# Nanobody design review: YgjP-like metallopeptidase domain-containing protein

The target is the YgjP-like metallopeptidase domain-containing protein of Helicobacter pylori.

Target sequence: MHVHQKTSLKNRLKVLENYYRQVLREKIQTYINQYEKILNKSIQGFKIQKMKRIWGSCNIAKRALLFNLELAKAPSEGIEYVVVHELLHLKTRHHNEYLRDLLSLYLPNWQRAKASLKETYLERS

Starting nanobody, numbered sequentially along the chain: QVQLVESGGGVVQPGRSLRLSCAASGFTSDDLAMGWYRQAPGKQRELVASIIILVDRKNYADSVKGRFTISRDNSKNTMYLQMNSLKPEDTAVYYCARSVLRYYSGGKLKLYWGQGTQVTVSS

The two are predicted to dock like this:
């Protein structure tokens, strides 16, 4: 039972954020393990940060990925889409049509998954 | 030289079936995935079905699940698409594709495409 409502509210919010971060980390790791096998490519690691305007990014030289904490609010298919999208950037430079065709080969319904992210707001500054 | 050649397209009535074939030549065992795409007039090309080689996983677009079946025969280096219960909205040019890992390009994926075969479903 809570005895210090105002103080425990800040602590409860921090605990809730840490829980969401951990759940998101586990989901991302599961998709990375699956798709590293499928794409025959490994990454050095990933981080989760709160970001503006983007869901994820890729440092090709370091083979490192970055994911937005706000993905914790997204359906699992949206999270899968972002993971696969960023992993494919390690395998191809750029060319939106080319990336779209590659993405479709591995996730044929990726447009629906991407649309699910549009229903989840990114925080703006 | 790598080549993909589709065949089996045609004109059929709604409810009928067609089987598309994609014969490959000049490819090595470096394929990661293969699949069928389609493009209707005025629309973007869309994935219909795919096979992920390493895990032998088949994927289907929602619009064709339960009606289309992708398969392959490695001894003939040929991929197939069995299309059952065809609908007018399946009318499109169908393309086969293969995703290959190219070591010489720093391990980049490259898509190779066939020329396409027309499928028309109409009364």
């Amino acid at each position: 039972m809570h005895v210090h409502q105002k103080t425990s509210l800040k602590n409860r919010l921090k605990v809730l954020e840490n829980y969401y971060r951990q759940v998101l980390r586990e989901k991302i790791q599961t998709y990375i393990n699956q798709y590293e096998k499928i794409l025959n490519k490994s990454i050095q690691g990933f981080k989760i940060q709160k970001m503006k305007r983007i869901w994820g990014s890729c440092n090709i030289a370091k083979r490192a990925l970055l994911f937005n904490l706000e993905l914790a609010k997204a359906p699992s298919e949206g999270i899968e889409y972002v993971v696969v999208h960023e992993l494919l950037h390690l395998k191809t430079r750029h060319h939106n049509e080319y990336l779209r065709d590659l993405l479709s080969l591995y996730l044929p319904n990726w447009q629906r998954a991407k649309a699910s992210l549009k229903e989840t707001y990114l925080e703006r500054s | 030289q790598v080549q993909l050649v589709e065949s089996g397209g045609g004109v059929v009535q709604p409810g009928r079936s067609l089987r598309l074939s994609c014969a490959a030549s000049g490819f090595t065992s470096d394929d990661l995935a293969m699949g069928w795409y389609r493009q209707a007039p005025g629309k973007q090309r869309e994935l219909v079905a795919s096979i992920i080689i390493l895990v032998d996983r088949k994927n289907y677009a929602d619009s064709v699940k339960g009606r289309f079946t992708i398969s392959r025969d490695n001894s003939k280096n040929t991929m197939y698409l069995q299309m059952n219960s065809l609908k007018p909205e399946d009318t499109a040019v169908y393309y086969c594709a293969r995703s290959v890992l190219r070591y010489y390009s720093g391990g980049k994926l490259k898509l190779y495409w066939g020329q396409g075969t027309q499928v028309t479903v109409s009364s």

All structures and binding effects described here are computed predictions, not measurements.

## 1. L111Y

Binder Leu111, in CDR3, rests against target Tyr98, Asp101 and Leu102, and its backbone hydrogen-bonds to Tyr98. Scoring of L111Y places its predicted binding far below the starting design's. The mutant has no reliable bound structure, possibly because the ring is too bulky for this spot on the target helix.

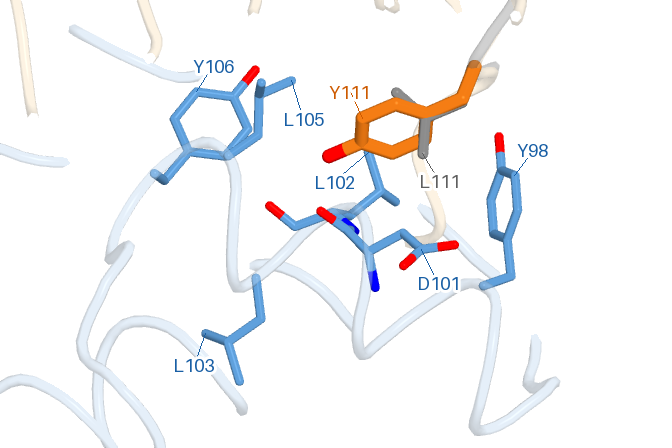
L111Y laid onto the earlier pose, with the old side chain gray, the new one orange, and target residues including Tyr98, Asp101 and Leu102 blue. Here and below, any dashes link polar atoms that lie close in one sampled model; the text goes by what most predictions agree on, which may be fewer bonds.

## 2. S99H

Binder Ser99, in CDR3, hydrogen-bonds to target Tyr106. Swapping in S99H is predicted to give a stronger binder, which becomes the running best. Histidine keeps the bond and also presses against target Leu102 and Tyr106, probably filling space that serine leaves empty. The gain comes despite lost backbone hydrogen bonds at binder positions 109 and 111.

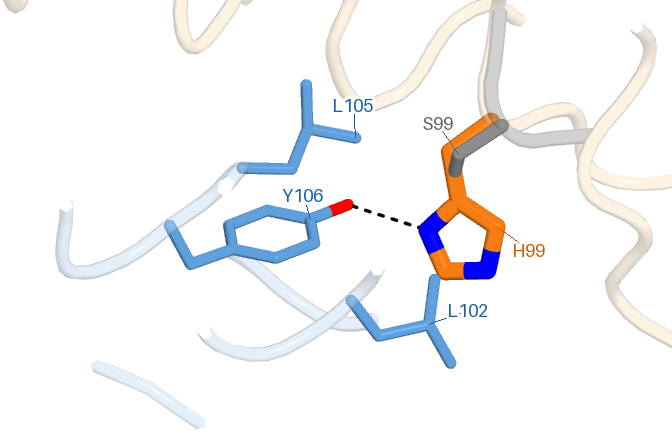
S99H beside target Leu102, Leu105 and Tyr106.

## 3. A33V and L111M

Binder Ala33, in CDR1, touches target Leu105 and Tyr106, while Leu111 touches target Tyr98 and Leu102. The A33V/L111M mutant is modelled as a far worse binder than the running best. No dependable pose emerges. Crowding is plausible, but neither substitution can be blamed individually.

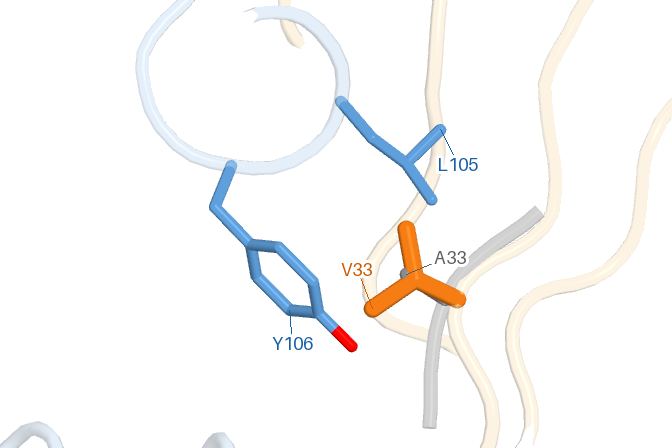
A33V laid onto the earlier pose, beside target Leu105 and Tyr106.

## 4. N59L and L111I

Binder Asn59, in CDR2, lies against target Pro108, and Leu111 against target Tyr98 and Leu102. The N59L/L111I mutant's predicted affinity decreases sharply. Its placement on the target is uncertain, so contacts cannot explain the loss or assign it to either substitution.

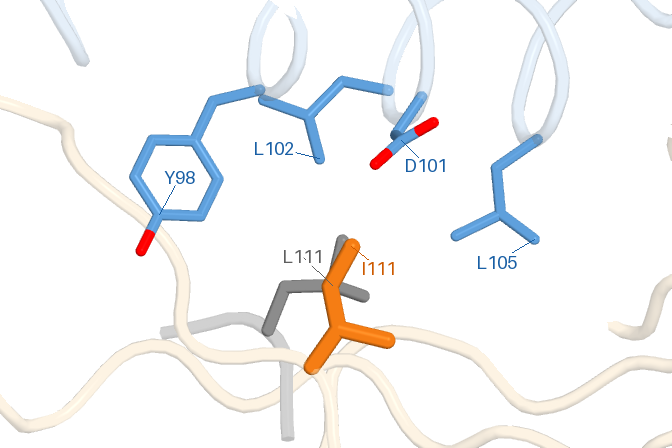
L111I with target Tyr98, Asp101, Leu102 and Leu105.

## 5. L101R

Binder Leu101, in CDR3, contacts Asn40 in a target loop. There is reason to expect that L101R makes binding neither stronger nor weaker, and it is not kept. Arginine only grazes Asn40, and binder Leu32 loses its contact there, suggesting that these contacts contribute little.

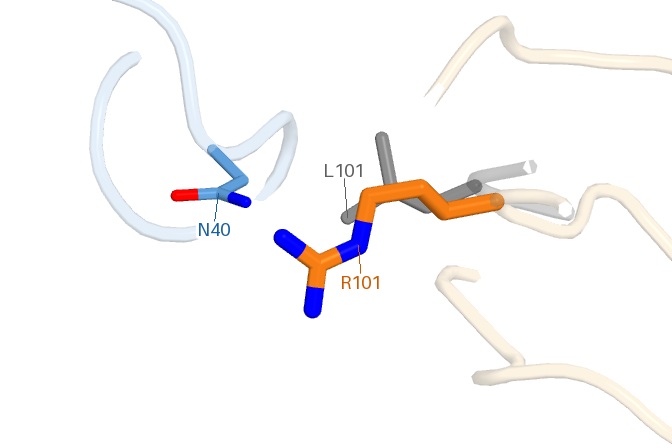
L101R next to target Asn40.

## 6. L109D

Binder Leu109, in CDR3, now only brushes target Leu39, Lys41 and Tyr98. With L109D, predicted affinity improves over the running best, and the substitution is carried forward with S99H. Aspartate forms salt bridges with target Lys41 and Lys91. A negative charge likely suits these lysines better than a loosely placed hydrophobic group does.

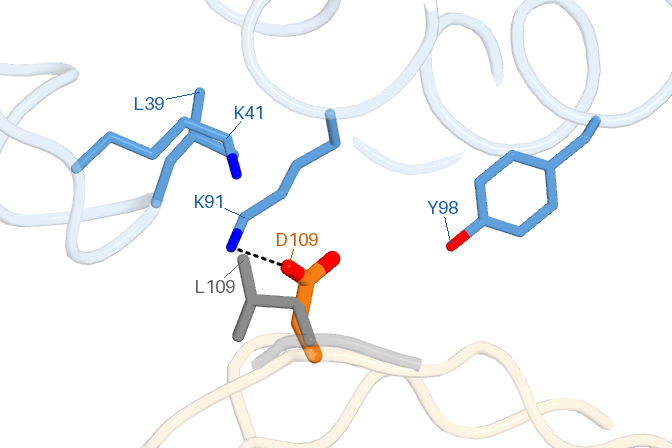
L109D among target Leu39, Lys41, Lys91 and Tyr98.

## 7. I52L

Binder Ile52, in CDR2, sits against target Ile38 and Tyr106. The prediction places I52L about level with the running best, which stays unchanged. Leucine keeps both partners, while binder Leu54 shifts from target Lys37 and Ile38 to Asn40. This hydrophobic patch seems to accept either isomer.

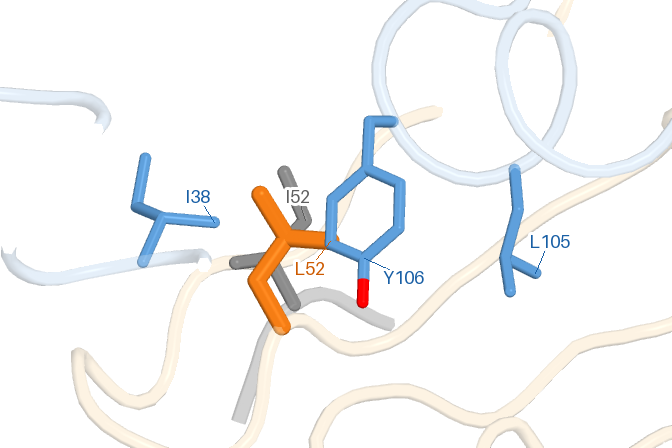
I52L with target Ile38, Leu105 and Tyr106.

## 8. L111H

Binder Leu111 leans on target Tyr98 and Leu102. Swapping in L111H is expected to leave a weaker binder. Histidine touches both residues and target Asp101 too, so lost contacts are not the explanation. A polar ring may suit this largely hydrophobic surface less well than an aliphatic chain.

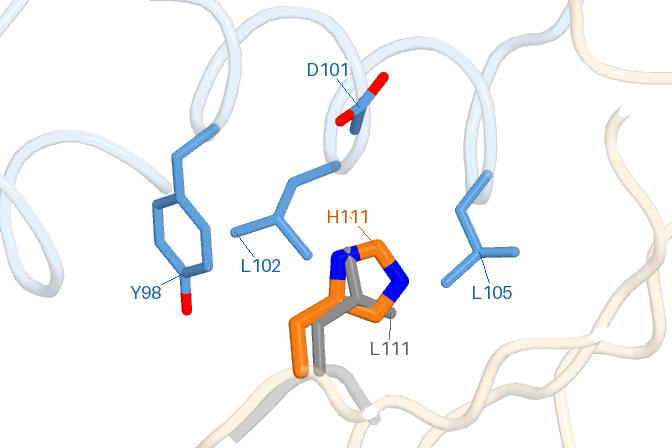
L111H near target Tyr98, Asp101 and Leu102.

## 9. L54M and D109I

Binder Leu54, in CDR2, contacts target Lys37 and Ile38, and Asp109 pairs with target Lys41 and Lys91. The L54M/D109I mutant is predicted to bind worse than the running best. Both new side chains make only glancing contact, and the salt bridges disappear. Losing the charge is a likely cause, though L54M may contribute.

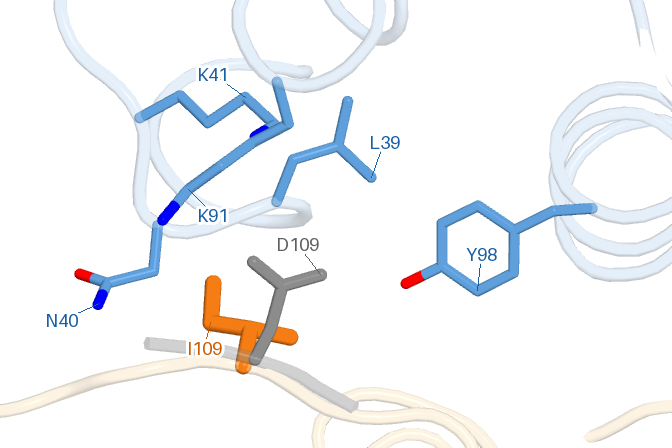
D109I with target Leu39, Asn40, Lys41, Lys91 and Tyr98.

## 10. L32I

Binder Leu32, in CDR1, skims target Ile38, Leu39, Asn40 and Tyr106. The L32I mutant's computed affinity decreases. Isoleucine is similarly peripheral, while binder Leu54 loses target Lys37 and binder Asp109 gains a hydrogen bond to target Tyr98. These mixed changes give no clear explanation, although branching near the backbone might disturb CDR1.

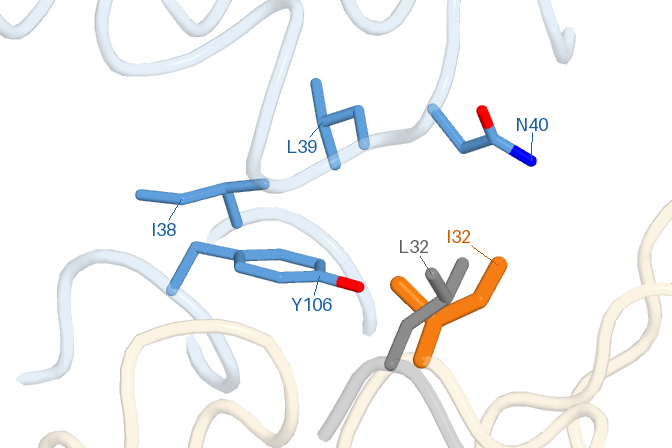
L32I near target Ile38, Leu39, Asn40 and Tyr106.

## 11. L101R with Asp109 present

In the running best, binder Leu101 still touches target Asn40. Here L101R is expected to make binding neither stronger nor weaker, and leucine stays. Arginine now lies against Asn40 and hydrogen-bonds to it, but that bond may merely replace one with water.

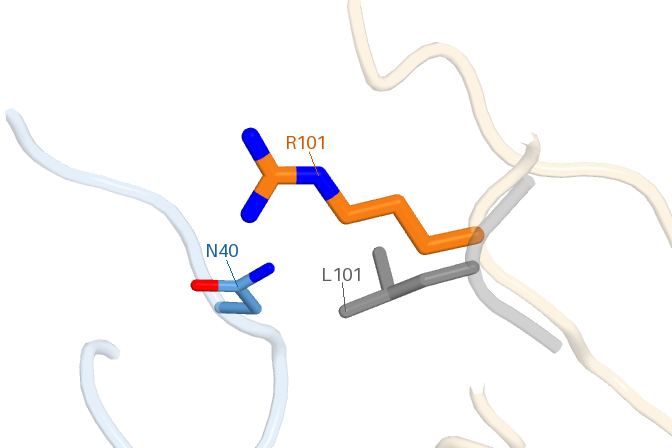
L101R beside target Asn40.

## 12. K108S

Binder Lys108, in CDR3, has no consistent partner on the target. With K108S, predicted affinity is retained, and the running best is unchanged. Serine finds no lasting contact either, so this side chain probably matters little to the interface.

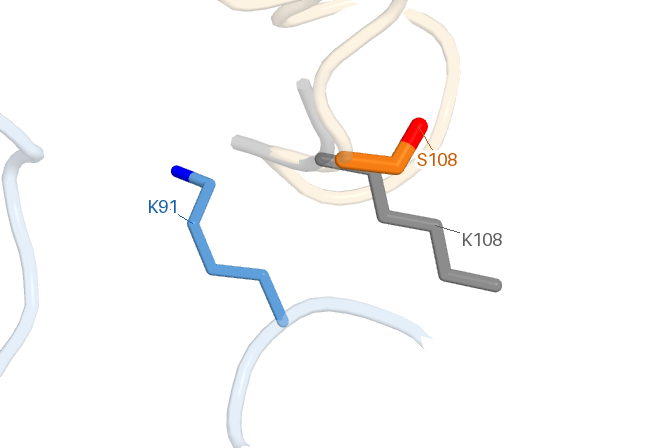
K108S with target Lys91.

## 13. H99V

Binder His99 nestles against target Leu102, Leu105 and Tyr106 and hydrogen-bonds to the tyrosine. Scoring of H99V places its predicted binding below the running best. Valine scarcely reaches these residues and cannot form the bond, and binder Leu54 and Leu111 lose contact with target Ile38 and Leu102, respectively. Histidine's reach and polarity both appear useful.

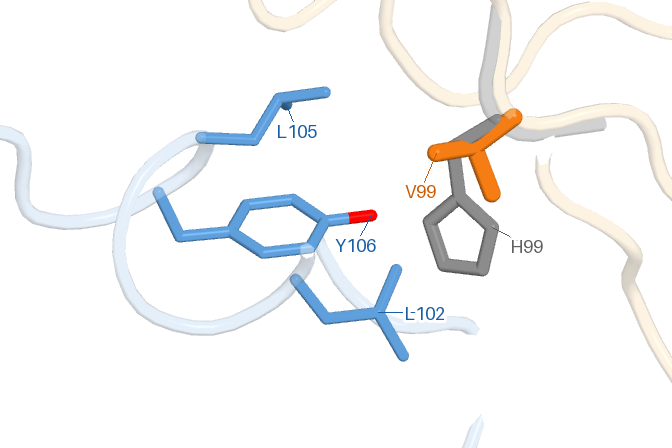
H99V beside target Leu102, Leu105 and Tyr106.

## 14. L32M

Binder Leu32 makes only faint contact with target Ile38, Leu39, Asn40 and Tyr106. Swapping in L32M is predicted to leave a roughly equal binder, and it is not adopted. Methionine settles against target Leu39, apparently too marginal a contact to matter.

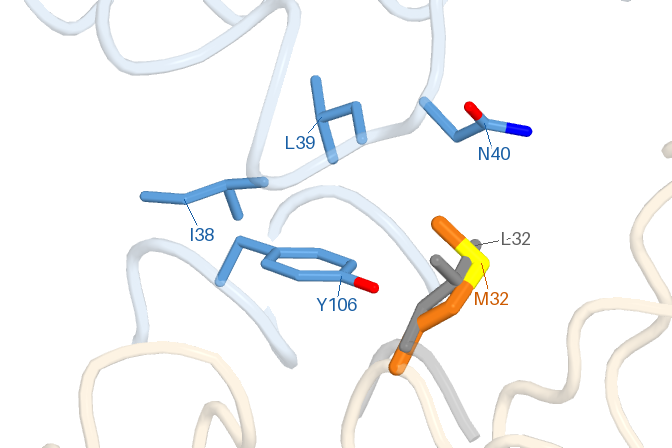
L32M near target Ile38, Leu39, Asn40 and Tyr106.

## 15. I52L and N59L

Binder Ile52 contacts target Ile38 and Tyr106, and Asn59 contacts target Pro108. The I52L/N59L mutant is modelled as a better binder than the running best, and both substitutions are carried forward.

Leu52 keeps the same partners, while Leu59 spans target Pro108 and Tyr106, probably extending the hydrophobic contact. Elsewhere, binder His99 reaches target Lys91, Asp109 hydrogen-bonds to target Tyr98, Leu54 moves to target Asn40, and Arg57 loses a hydrogen bond to target Tyr35. Because I52L alone is neutral, the gain likely depends on N59L, either by itself or in partnership with I52L.

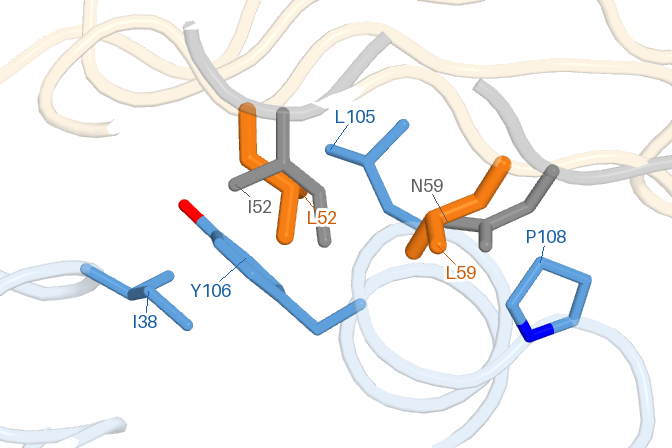
I52L and N59L with target Ile38, Leu105, Tyr106 and Pro108.

## 16. A33F and R57Y

Binder Ala33 sits against target Leu105 and Tyr106, while Arg57, in CDR2, just grazes target Ile38. The A33F/R57Y mutant's predicted affinity decreases steeply. No trustworthy complex is obtained. Phenylalanine may overfill the space that alanine occupies, but R57Y could also be responsible.

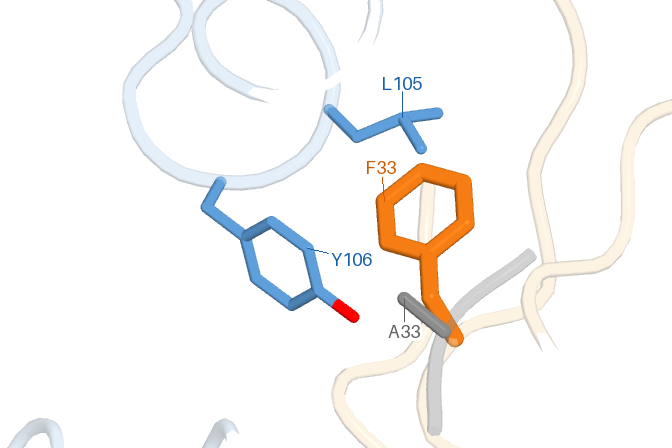
A33F beside target Leu105 and Tyr106.

## 17. L111I

Binder Leu111 now rests on target Tyr98. There is reason to expect that L111I leaves binding about the same, so leucine stays. Isoleucine contacts target Tyr98, Asp101 and Leu102, suggesting that an aliphatic chain of the same size fits. This mutant contains both substitutions from mutant 4, so that large loss seems to depend on the surrounding sequence.

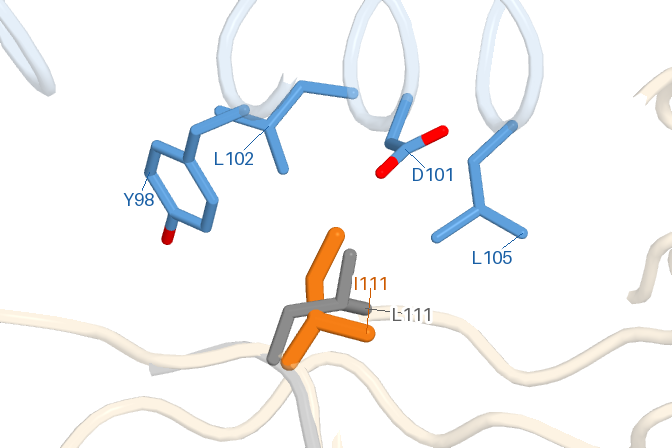
L111I near target Tyr98, Asp101, Leu102 and Leu105.

## The best design and what the target wants

The best design carries I52L, N59L, S99H and L109D. It is predicted to bind far better than the starting nanobody, and its interface is modelled with confidence.

Final sequence: QVQLVESGGGVVQPGRSLRLSCAASGFTSDDLAMGWYRQAPGKQRELVASILILVDRKLYADSVKGRFTISRDNSKNTMYLQMNSLKPEDTAVYYCARHVLRYYSGGKDKLYWGQGTQVTVSS

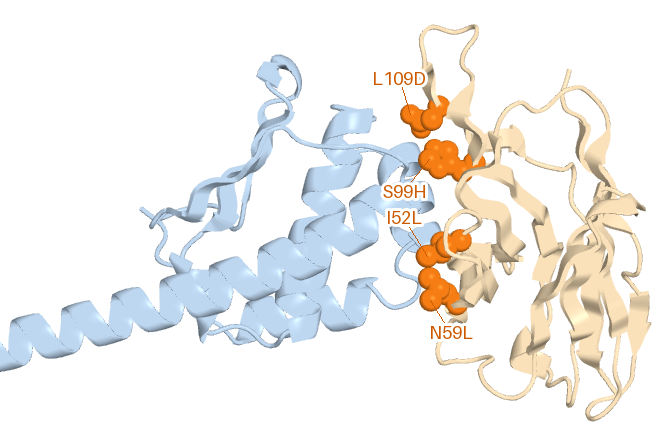
The final complex, with the target pale blue, the binder pale orange, and the I52L, N59L, S99H and L109D side chains as orange spheres.

The predictions favor a binder that covers the target helix from Tyr98 to Tyr106. Around target Tyr106, they prefer histidine at binder position 99 for both packing and hydrogen bonding, with leucines at 52 and 59 reaching toward target Ile38 and Pro108. At binder position 109, near target Lys41 and Lys91, they favor aspartate. It forms salt bridges when introduced, although the final model shows it lying against Lys91 and hydrogen-bonding to target Tyr98.

The framework also carries much of the modelled interface, though no mutant tests it. Binder Tyr37, Leu47 and Trp113, with Ser50 of CDR2, cover the target from Asp101 to Pro108. Binder Arg45 pairs with target Glu97 and Asp101, and binder Asp62 with target Arg112.

On the binder, the predictions favor leucine at 111, tolerate isoleucine there in the final background, and disfavor tyrosine and histidine. They also argue against valine at 99 and isoleucine at 32. Alanine is the safer choice at 33, although larger residues appear there only in double mutants. The peripheral substitutions L32M, L101R and K108S offer no predicted gain.